Biochemist: The target is a CoA-binding protein from Balneolaceae, possibly a single domain of it, with this sequence: MSELKKAALAFLSNQNIAVVGVSSKGDTAANFIYKKLRTSGYRVFPVNPNADIVEGDKCYKSLTSLSGIIDGVVIGTHPDVTPQIIRECAEINVGQVWIHRSIGQGSYHPAAIELAKELNISLIPGGCPLMFNEPVDFGHKCLRWFLMRSKKEKTPIGFHLK

The starting minibinder is: MTAREDRRRYRALARSIAYSARYLAVQRREILEWSIPPDDSIEALEAAEVFLRASVRALRELRRRMRRNGVRPR

This is the structural model for those sequences.
């Protein structure tokens, strides 16, 4: 079992997950992640400072509103925002973060690795929760196959895996 | 193999195809808007499209078999 898969399963063992970047205006990767985790039975919290309701649910303006409530964060925003979100995770003591990156750049920012290390955050810097949350559709299986063969940053940091 | 089983398989495959197609469209938009795509990003999209087309062929074959057996998809 790959290091990425082990970290993914560890992250997905959390019940309370925030998804940042869920849009009220159209489908984004964050919207797909939010909806799939919701139907899978997770307690999920959509975060977008510019929306009150997304996917039919209350949307939170920031992660600070969720202090003490959530166990992990999925980042699905534009990559330029990713470092700020990681700092917010540290501020509210959330120790597990997944940066969405199926193909292309996704939400990945080059500063994320060193920042997560500095802030003692367990980080999955690539991939998508939907590549590992069963049942996995064939599209995500295909993208997972290409991700695992790519040189894109996906090596987990700070997960204690055996 | 029953008509009910065939209808379930058909609907499940159709839903999976539709879901994956929408997700691939999102990924294409993100690559075009957020990053300079490397060659492997385009190759991954093209490969996923090949798998999508193969899935559509499987859906058509299931539909043809159901038609031969007098089964409607719904």
């Amino acid at each position: 079992m790959s290091e990425l898969k082990k970290a993914a399963l560890a992250f997905l063992s959390n019940q309370n997950i925030a998804v940042v970047g869920v849009s009220s205006k159209g489908d984004t990767a964050a919207n797909f992640i939010y909806k799939k985790l919701r139907t899978s039975g997770y307690r999920v919290f959509p975060v977008n400072p510019n929306a009150d309701i997304v996917e039919g649910d209350k949307c939170y303006k920031s992660l600070t509103s969720l202090s003490g409530i959530i166990d992990g964060v999925v980042i699905g925003t534009h990559p330029d925002v990713t470092p700020q979100i990681i700092r917010e995770c540290a501020e509210i003591n959330v120790g597990q973060v997944w940066i969405h990156r199926s193909i292309g750049q996704g939400s990945y920012h080059p500063a994320a690795i060193e920042l997560a290390k500095e802030l003692n955050i367990s980080l999955i810097p690539g991939g998508c929760p939907l590549m590992f949350n069963e049942p996995v559709d064939f599209g995500h299986k295909c993208l997972r196959w290409f991700l695992m063969r790519s040189k894109k940053e996906k090596t987990p940091i700070g997960f204690h895996l055996k | 193999m029953t008509a009910r089983e065939d209808r379930r398989r058909y609907r499940a495959l159709a839903r999976s195809i539709a879901y994956s197609a929408r997700y691939l469209a999102v990924q294409r938009r993100e690559i075009l808007e957020w990053s300079i795509p490397p060659d492997d990003s385009i190759e991954a999209l093209e490969a996923a499209e090949v798998f999508l087309r193969a899935s559509v062929r499987a859906l058509r074959e299931l539909r043809r078999r159901m038609r031969r057996n007098g089964v409607r998809p719904r």

Structural biologist: Every structure and binding outcome here is a prediction from modeled complexes, not a measurement.

Biochemist: What does A47V do, in the binder's second helix?

Structural biologist: Predicted affinity holds steady. Valine rests against the target's F146 just as alanine does, while the binder's neighboring A48 loses touch with target C142. The extra bulk finds no new partner, and the starting design remains our template, the best so far.

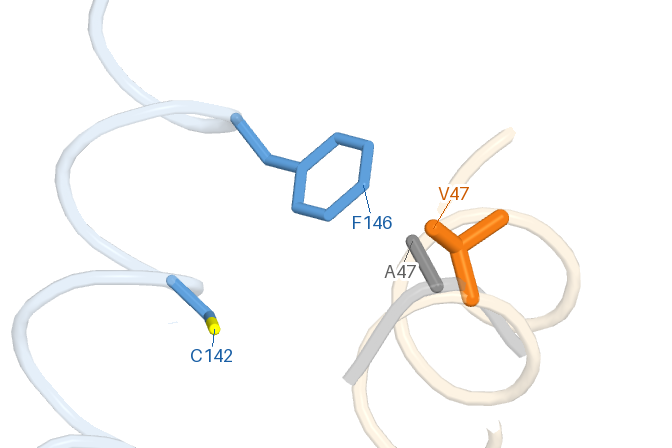
A47V beside target C142 and F146, with the old side chain gray, the new one orange and target residues blue. The close-ups each come from a single predicted structure, whose polar contacts are dashed; the text goes by what most predictions agree on, which may be fewer bonds.

Biochemist: And Y19F, in the first helix?

Structural biologist: Predicted affinity rises, and this becomes the template. Tyrosine lies against target F32 and D137; phenylalanine keeps both and also reaches K36 and L130. Nearby, binder S16 now meets target D137, and binder S16 and S20 gain hydrogen bonds to the backbone of target F138. Only a hydroxyl is removed, so I infer that the ring settles better against these largely nonpolar surfaces without a polar tip to accommodate.

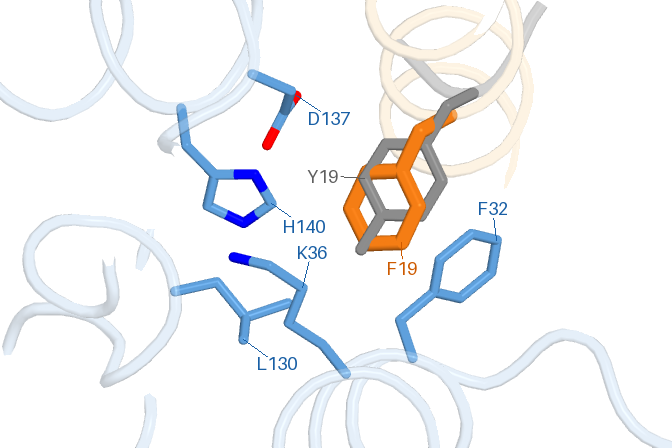
Y19F with target F32, K36, L130, D137 and H140.

Biochemist: What comes of V26I/I31L/A47V?

Structural biologist: There is no real shift in predicted affinity, so the template stands. Binder residue 26 still touches target D27, T28 and F32, residue 31 still meets I103, and residue 47 stays on F146. Binder S16 slips off target D137. These swaps among similar hydrophobic side chains seem merely to preserve the existing packing.

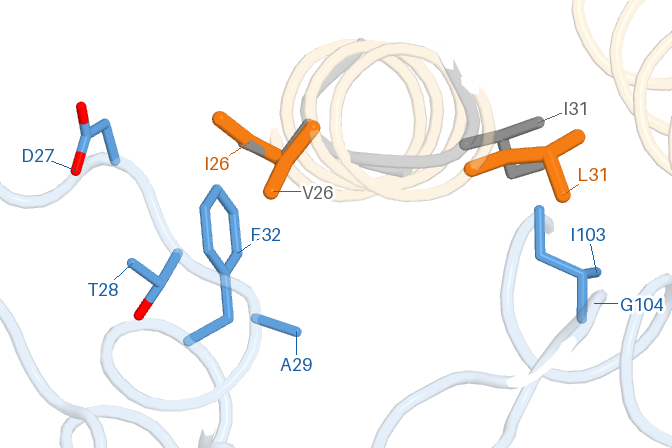
V26I and I31L near target D27, T28, F32 and I103.

Biochemist: How does L24W fare, in the first helix?

Structural biologist: Predicted affinity falls, and leucine stays. Tryptophan keeps leucine's contact with target L143 and adds G139, but binder S20 loses its hydrogen bond to the target's F138 backbone. The large ring may crowd this spot enough to disturb the polar contact one helical turn away.

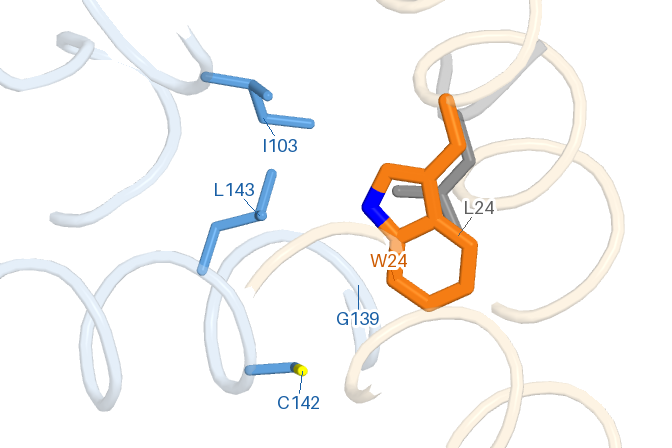
L24W with target I103, G139, C142 and L143.

Biochemist: Take R22A/W34R/F51M.

Structural biologist: This step raises predicted affinity and gives a new template. Alanine at 22 still touches target F32, as arginine does. At the end of the first helix, W34 lies across target T77, H78 and G106, whereas R34 hydrogen-bonds to the G106 backbone. In the second helix, M51 only grazes target C142, where phenylalanine makes firm contact, and binder E30 loses its bond to the target's A29 backbone. Arginine is a good donor for exposed loop carbonyls, which might help, but the gain belongs to the three changes together.

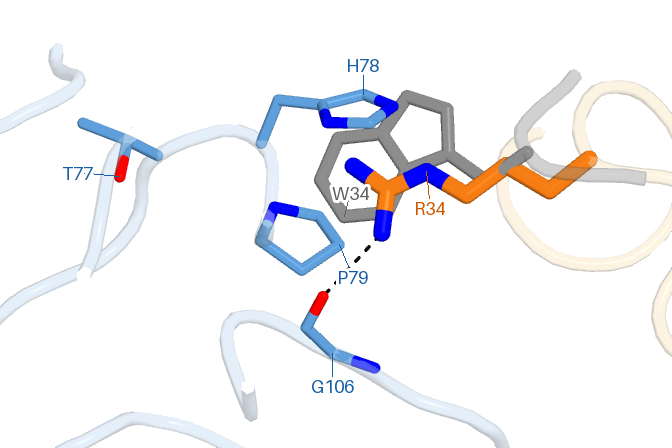
W34R with target T77, H78, P79 and G106.

Biochemist: What happens with F19Y/S41F/A44G?

Structural biologist: Predicted affinity falls sharply, so none is kept. Tyrosine at 19 gives up target K36 and L130. F41 leans on target I103 and G104 but lacks serine's bond to the G104 backbone, and G44 largely loses alanine's contact with F146. The binder also loses the salt bridge from D39 to target K152 and the contact of A48 with C142, although E30 regains its bond and M51 reaches C142. Tyrosine is already known to be less favored, and glycine may loosen the second helix as well.

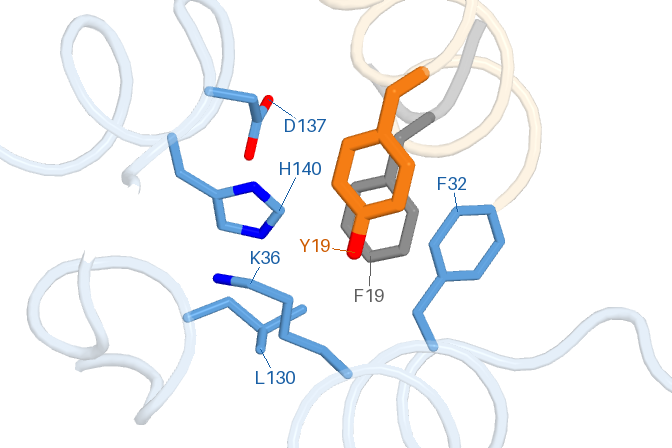
F19Y with target F32, K36, L130, D137 and H140.

Biochemist: And A22V/D39A/E43Q?

Structural biologist: It brings a large fall in predicted affinity, leaving the template as it is. Residue 22 touches target F32 either way, and residue 43 only brushes F146 either way. The clear loss is the salt bridge between binder D39 and target K152. That may contribute, as may removing two negative charges or placing a beta-branched valine in a helix, but this step cannot separate them.

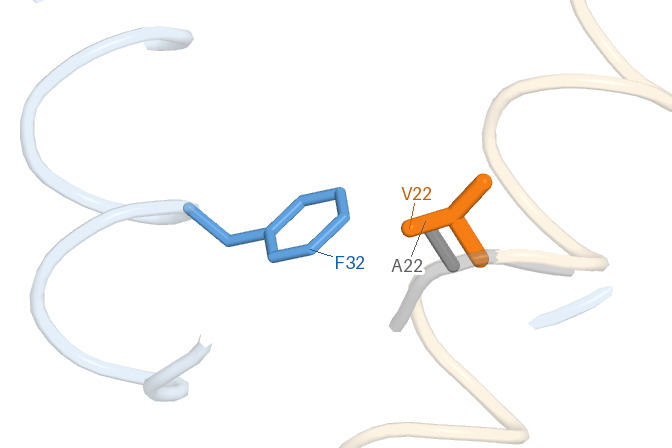
A22V beside target F32.

Biochemist: What about E43A/A48V/S55E, all in the second helix?

Structural biologist: Predicted affinity goes up, and all three enter the template. A48 touches only target C142, while V48 spans C142 and F146, and binder M51 now meets both too. Residue 43 loses its faint contact with F146, E55 lies against target F138 as serine does, and binder L24 eases away from target L143. Fuller hydrophobic coverage of this target helix is a plausible reason, though valine is not tested alone.

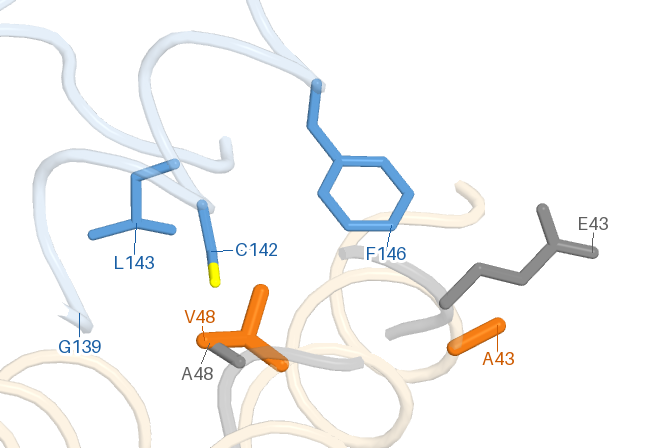
A48V and E43A with target G139, C142, L143 and F146.

Biochemist: How does F19Y/S20Y/R34L turn out?

Structural biologist: Predicted affinity falls steeply, and the template is retained. The variant has no reliable placement, so its contacts are unknown. In the template, F19 sits against target F32, L130 and D137, R34 touches H78, and S20 hydrogen-bonds to D137 and the G139 backbone. Tyrosine could be too large for serine's close polar setting, but that is conjecture.

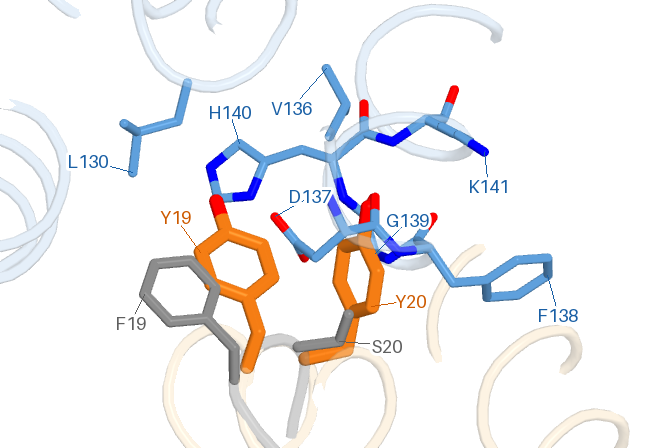
F19Y and S20Y, laid onto the template's pose, near target L130, D137, F138 and G139.

Biochemist: What does D6A/S35D/I36D do?

Structural biologist: It lifts predicted affinity and is carried forward. Position 6, in the first helix, has no lasting target contact before or after. In the loop between the binder's helices, I36 touches target Q105 and S35 is unengaged. Afterward, D36 is unengaged, while D35 meets target G104 and Q105 and hydrogen-bonds to the Q105 backbone. Binder R34 adds a bond to the target's T77 backbone and contacts with P79 and G106, although binder S41 loses its bond to G104. The altered loop appears to seat that arginine better.

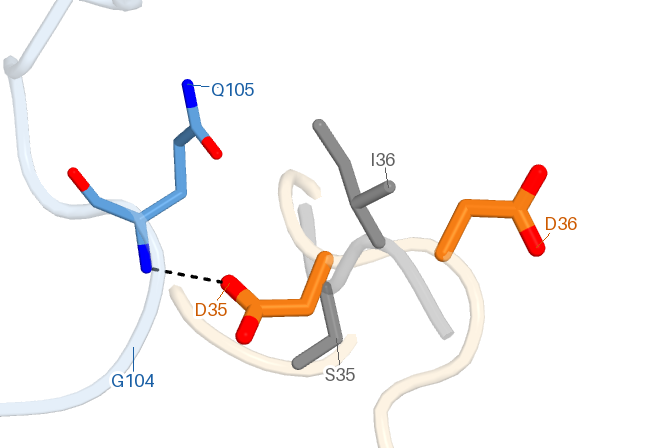
S35D and I36D beside target G104 and Q105.

Biochemist: Consider F19Y/R34W/V48A, which restores three starting residues.

Structural biologist: Predicted affinity drops a long way, and we keep the template. Y19 loses target L130. W34 covers target T77, H78, P79 and G106, but without arginine's backbone bonds to T77 and G106. A48 merely skims the C142 and F146 surface that valine fills. Binder L24 regains target L143, while binder S16 leaves D137. This agrees with the earlier gains without showing how much each reversal costs.

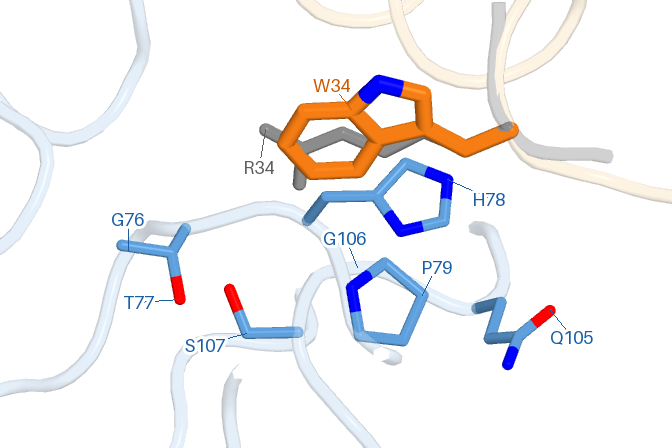
R34W with target T77, H78, P79 and G106.

Biochemist: And F19R/A22V/E30N, along the first helix?

Structural biologist: A large fall in predicted affinity rules out keeping them. The complex is too uncertain to read new contacts from. In the template, F19 and A22 share target F32, and E30 bonds to the target's A29 backbone. Arginine would put a charge where a nonpolar ring is favored, close to target K36, which could be part of the cost.

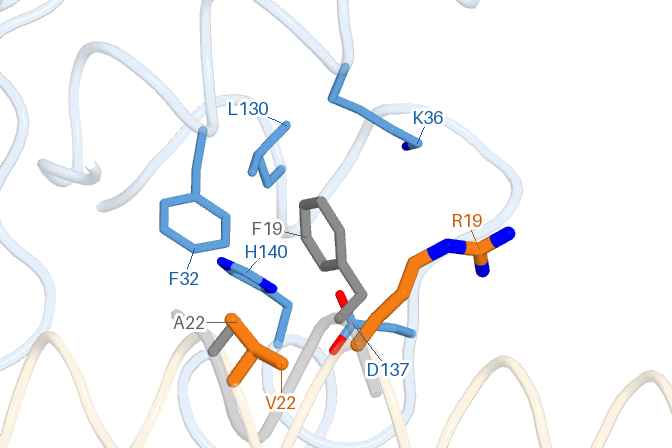
F19R and A22V with target F32, K36, L130 and D137.

Biochemist: What follows from S16T/L24Y/M51L?

Structural biologist: Predicted affinity falls heavily, so the template is unchanged. T16 stays by target D137 but lacks serine's bond to the F138 backbone. Y24 loses leucine's light touch on target L143. L51 retains only target F138, whereas methionine also reaches C142 and F146, perhaps because it is longer and more flexible. Binder E30 and R34 lose their bonds to target A29 and T77. Gains elsewhere, including a salt bridge from binder D40 to target K152, evidently do not compensate.

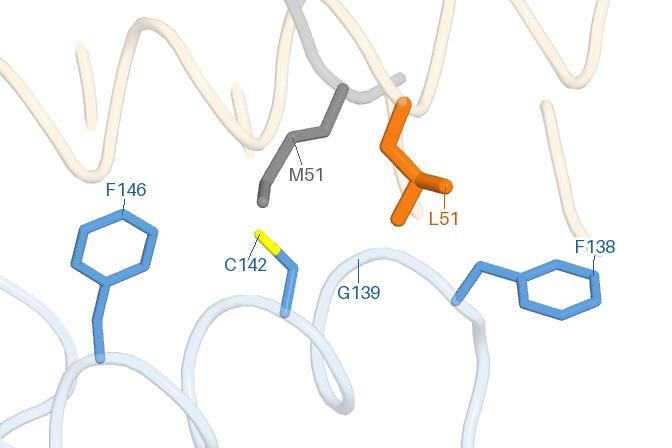
M51L with target F138, G139, C142 and F146.

Biochemist: How about F19H/Q27P/R29E?

Structural biologist: Again predicted affinity falls far, and nothing carries over. No dependable binding arrangement emerges. In the template, binder Q27 rests on target I103, and binder R29 brushes target D27. Proline could break the first helix, glutamate could repel that aspartate, and histidine is more polar than the phenylalanine against target F32 and L130. Any of these might contribute.

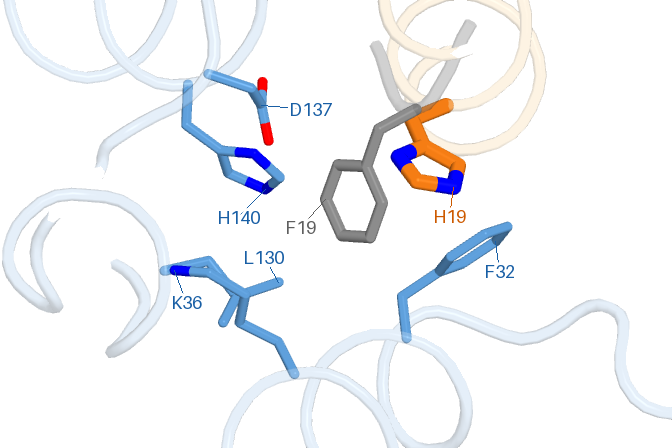
F19H with target F32, K36, L130, D137 and H140.

Biochemist: What is the result of F19L/I31Y/S41A?

Structural biologist: The template stays, because predicted affinity falls markedly. L19 keeps target D137 but loses F32 and L130, suggesting that hydrophobicity needs the ring's reach and shape here. Y31 keeps isoleucine's contact with target I103, adds G104 and bonds to the I103 and G106 backbones. Yet binder R34 loses its hold on target T77 and H78, and binder E30 loses its bond to A29. Residue 41 remains marginal to the interface. New hydrogen bonds can come at the expense of established ones.

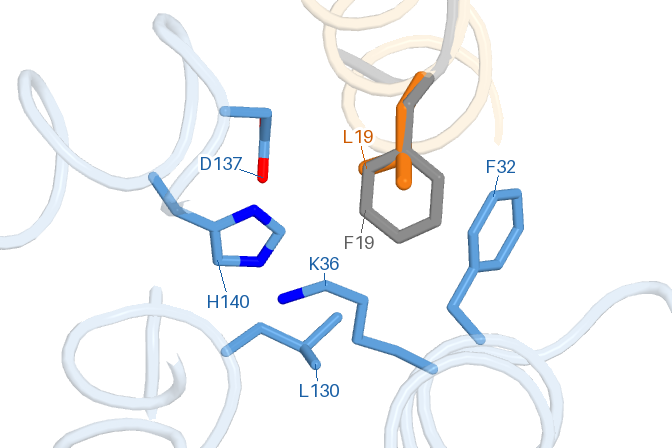
F19L with target F32, K36, L130, D137 and H140.

Biochemist: And S16A/S41A/V48L?

Structural biologist: Predicted affinity falls here, and these are set aside. A16 cannot make serine's bond to the target's F138 backbone and draws away from D137. Residue 41 still only skims target I103 and G104. L48 keeps valine's contacts with target C142 and F146 and adds L143. The missing serine hydroxyl is a likely cost, though leucine could also fit less comfortably.

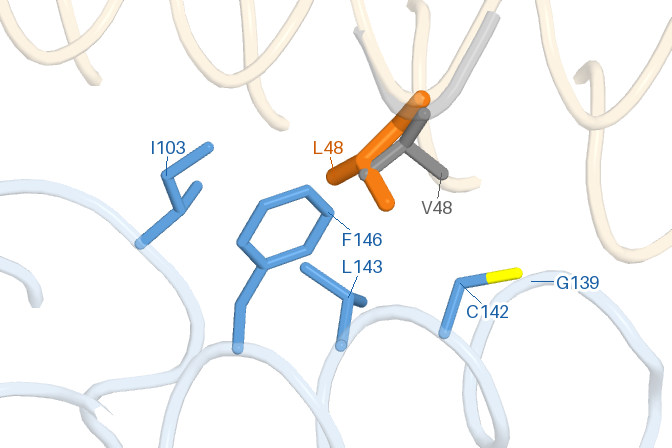
V48L with target I103, G139, C142, L143 and F146.

Biochemist: What does R34Y do on its own?

Structural biologist: Predicted affinity stays about level, so arginine remains. Tyrosine gives up the backbone bonds to target T77 and G106, keeps H78 and P79, and adds Q105. Aromatic packing can apparently stand in for those bonds, which cautions against crediting arginine alone for the earlier gain.

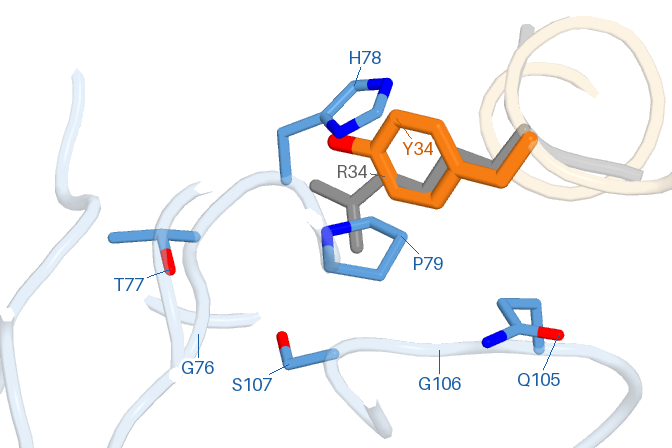
R34Y with target T77, H78, P79, Q105 and G106.

Biochemist: Which design is best overall?

Structural biologist: The template that combines Y19F, R22A/W34R/F51M, E43A/A48V/S55E and D6A/S35D/I36D. Its predicted affinity is far above the start's, and its interface is modeled with confidence. Its sequence is: MTAREARRRYRALARSIAFSAAYLAVQRREILERDDPPDDSIAALEAVEVMLRAEVRALRELRRRMRRNGVRPR

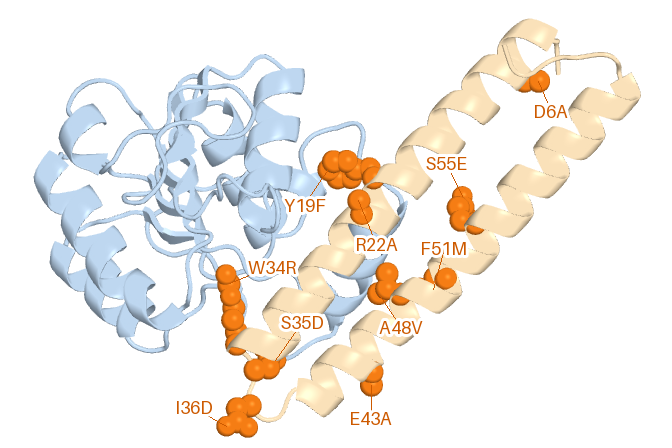
The final complex, with the target pale blue, the binder pale orange and side chains that differ from the start as orange spheres.

Biochemist: So what does this target want from a binder?

Structural biologist: On the first helix, the predictions favor phenylalanine at 19 against target F32 and L130, the best-isolated gain. Beside it, small hydroxyl-bearing S16 and S20 bond to the target's D137 to G139 stretch. Binder Y23, never varied, lies among target A29, F32, H140 and L143 and bonds to H100 and S102. Aliphatic side chains suit 26 and 31, against target F32 and I103 respectively, while binder E30 bonds to the A29 backbone.

Around the turn, they favor arginine or tyrosine at 34 against target H78 and P79, with binder D35 meeting Q105. On the second helix, they favor valine at 48 and methionine at 51 across target F138, C142 and F146, though support for these and D35 comes from grouped changes.

The predictions argue against tyrosine at 19 and tryptophan at 24. Less directly, they discourage other replacements for F19, losing either serine, removing D39's charge, and putting proline or glycine within the helices.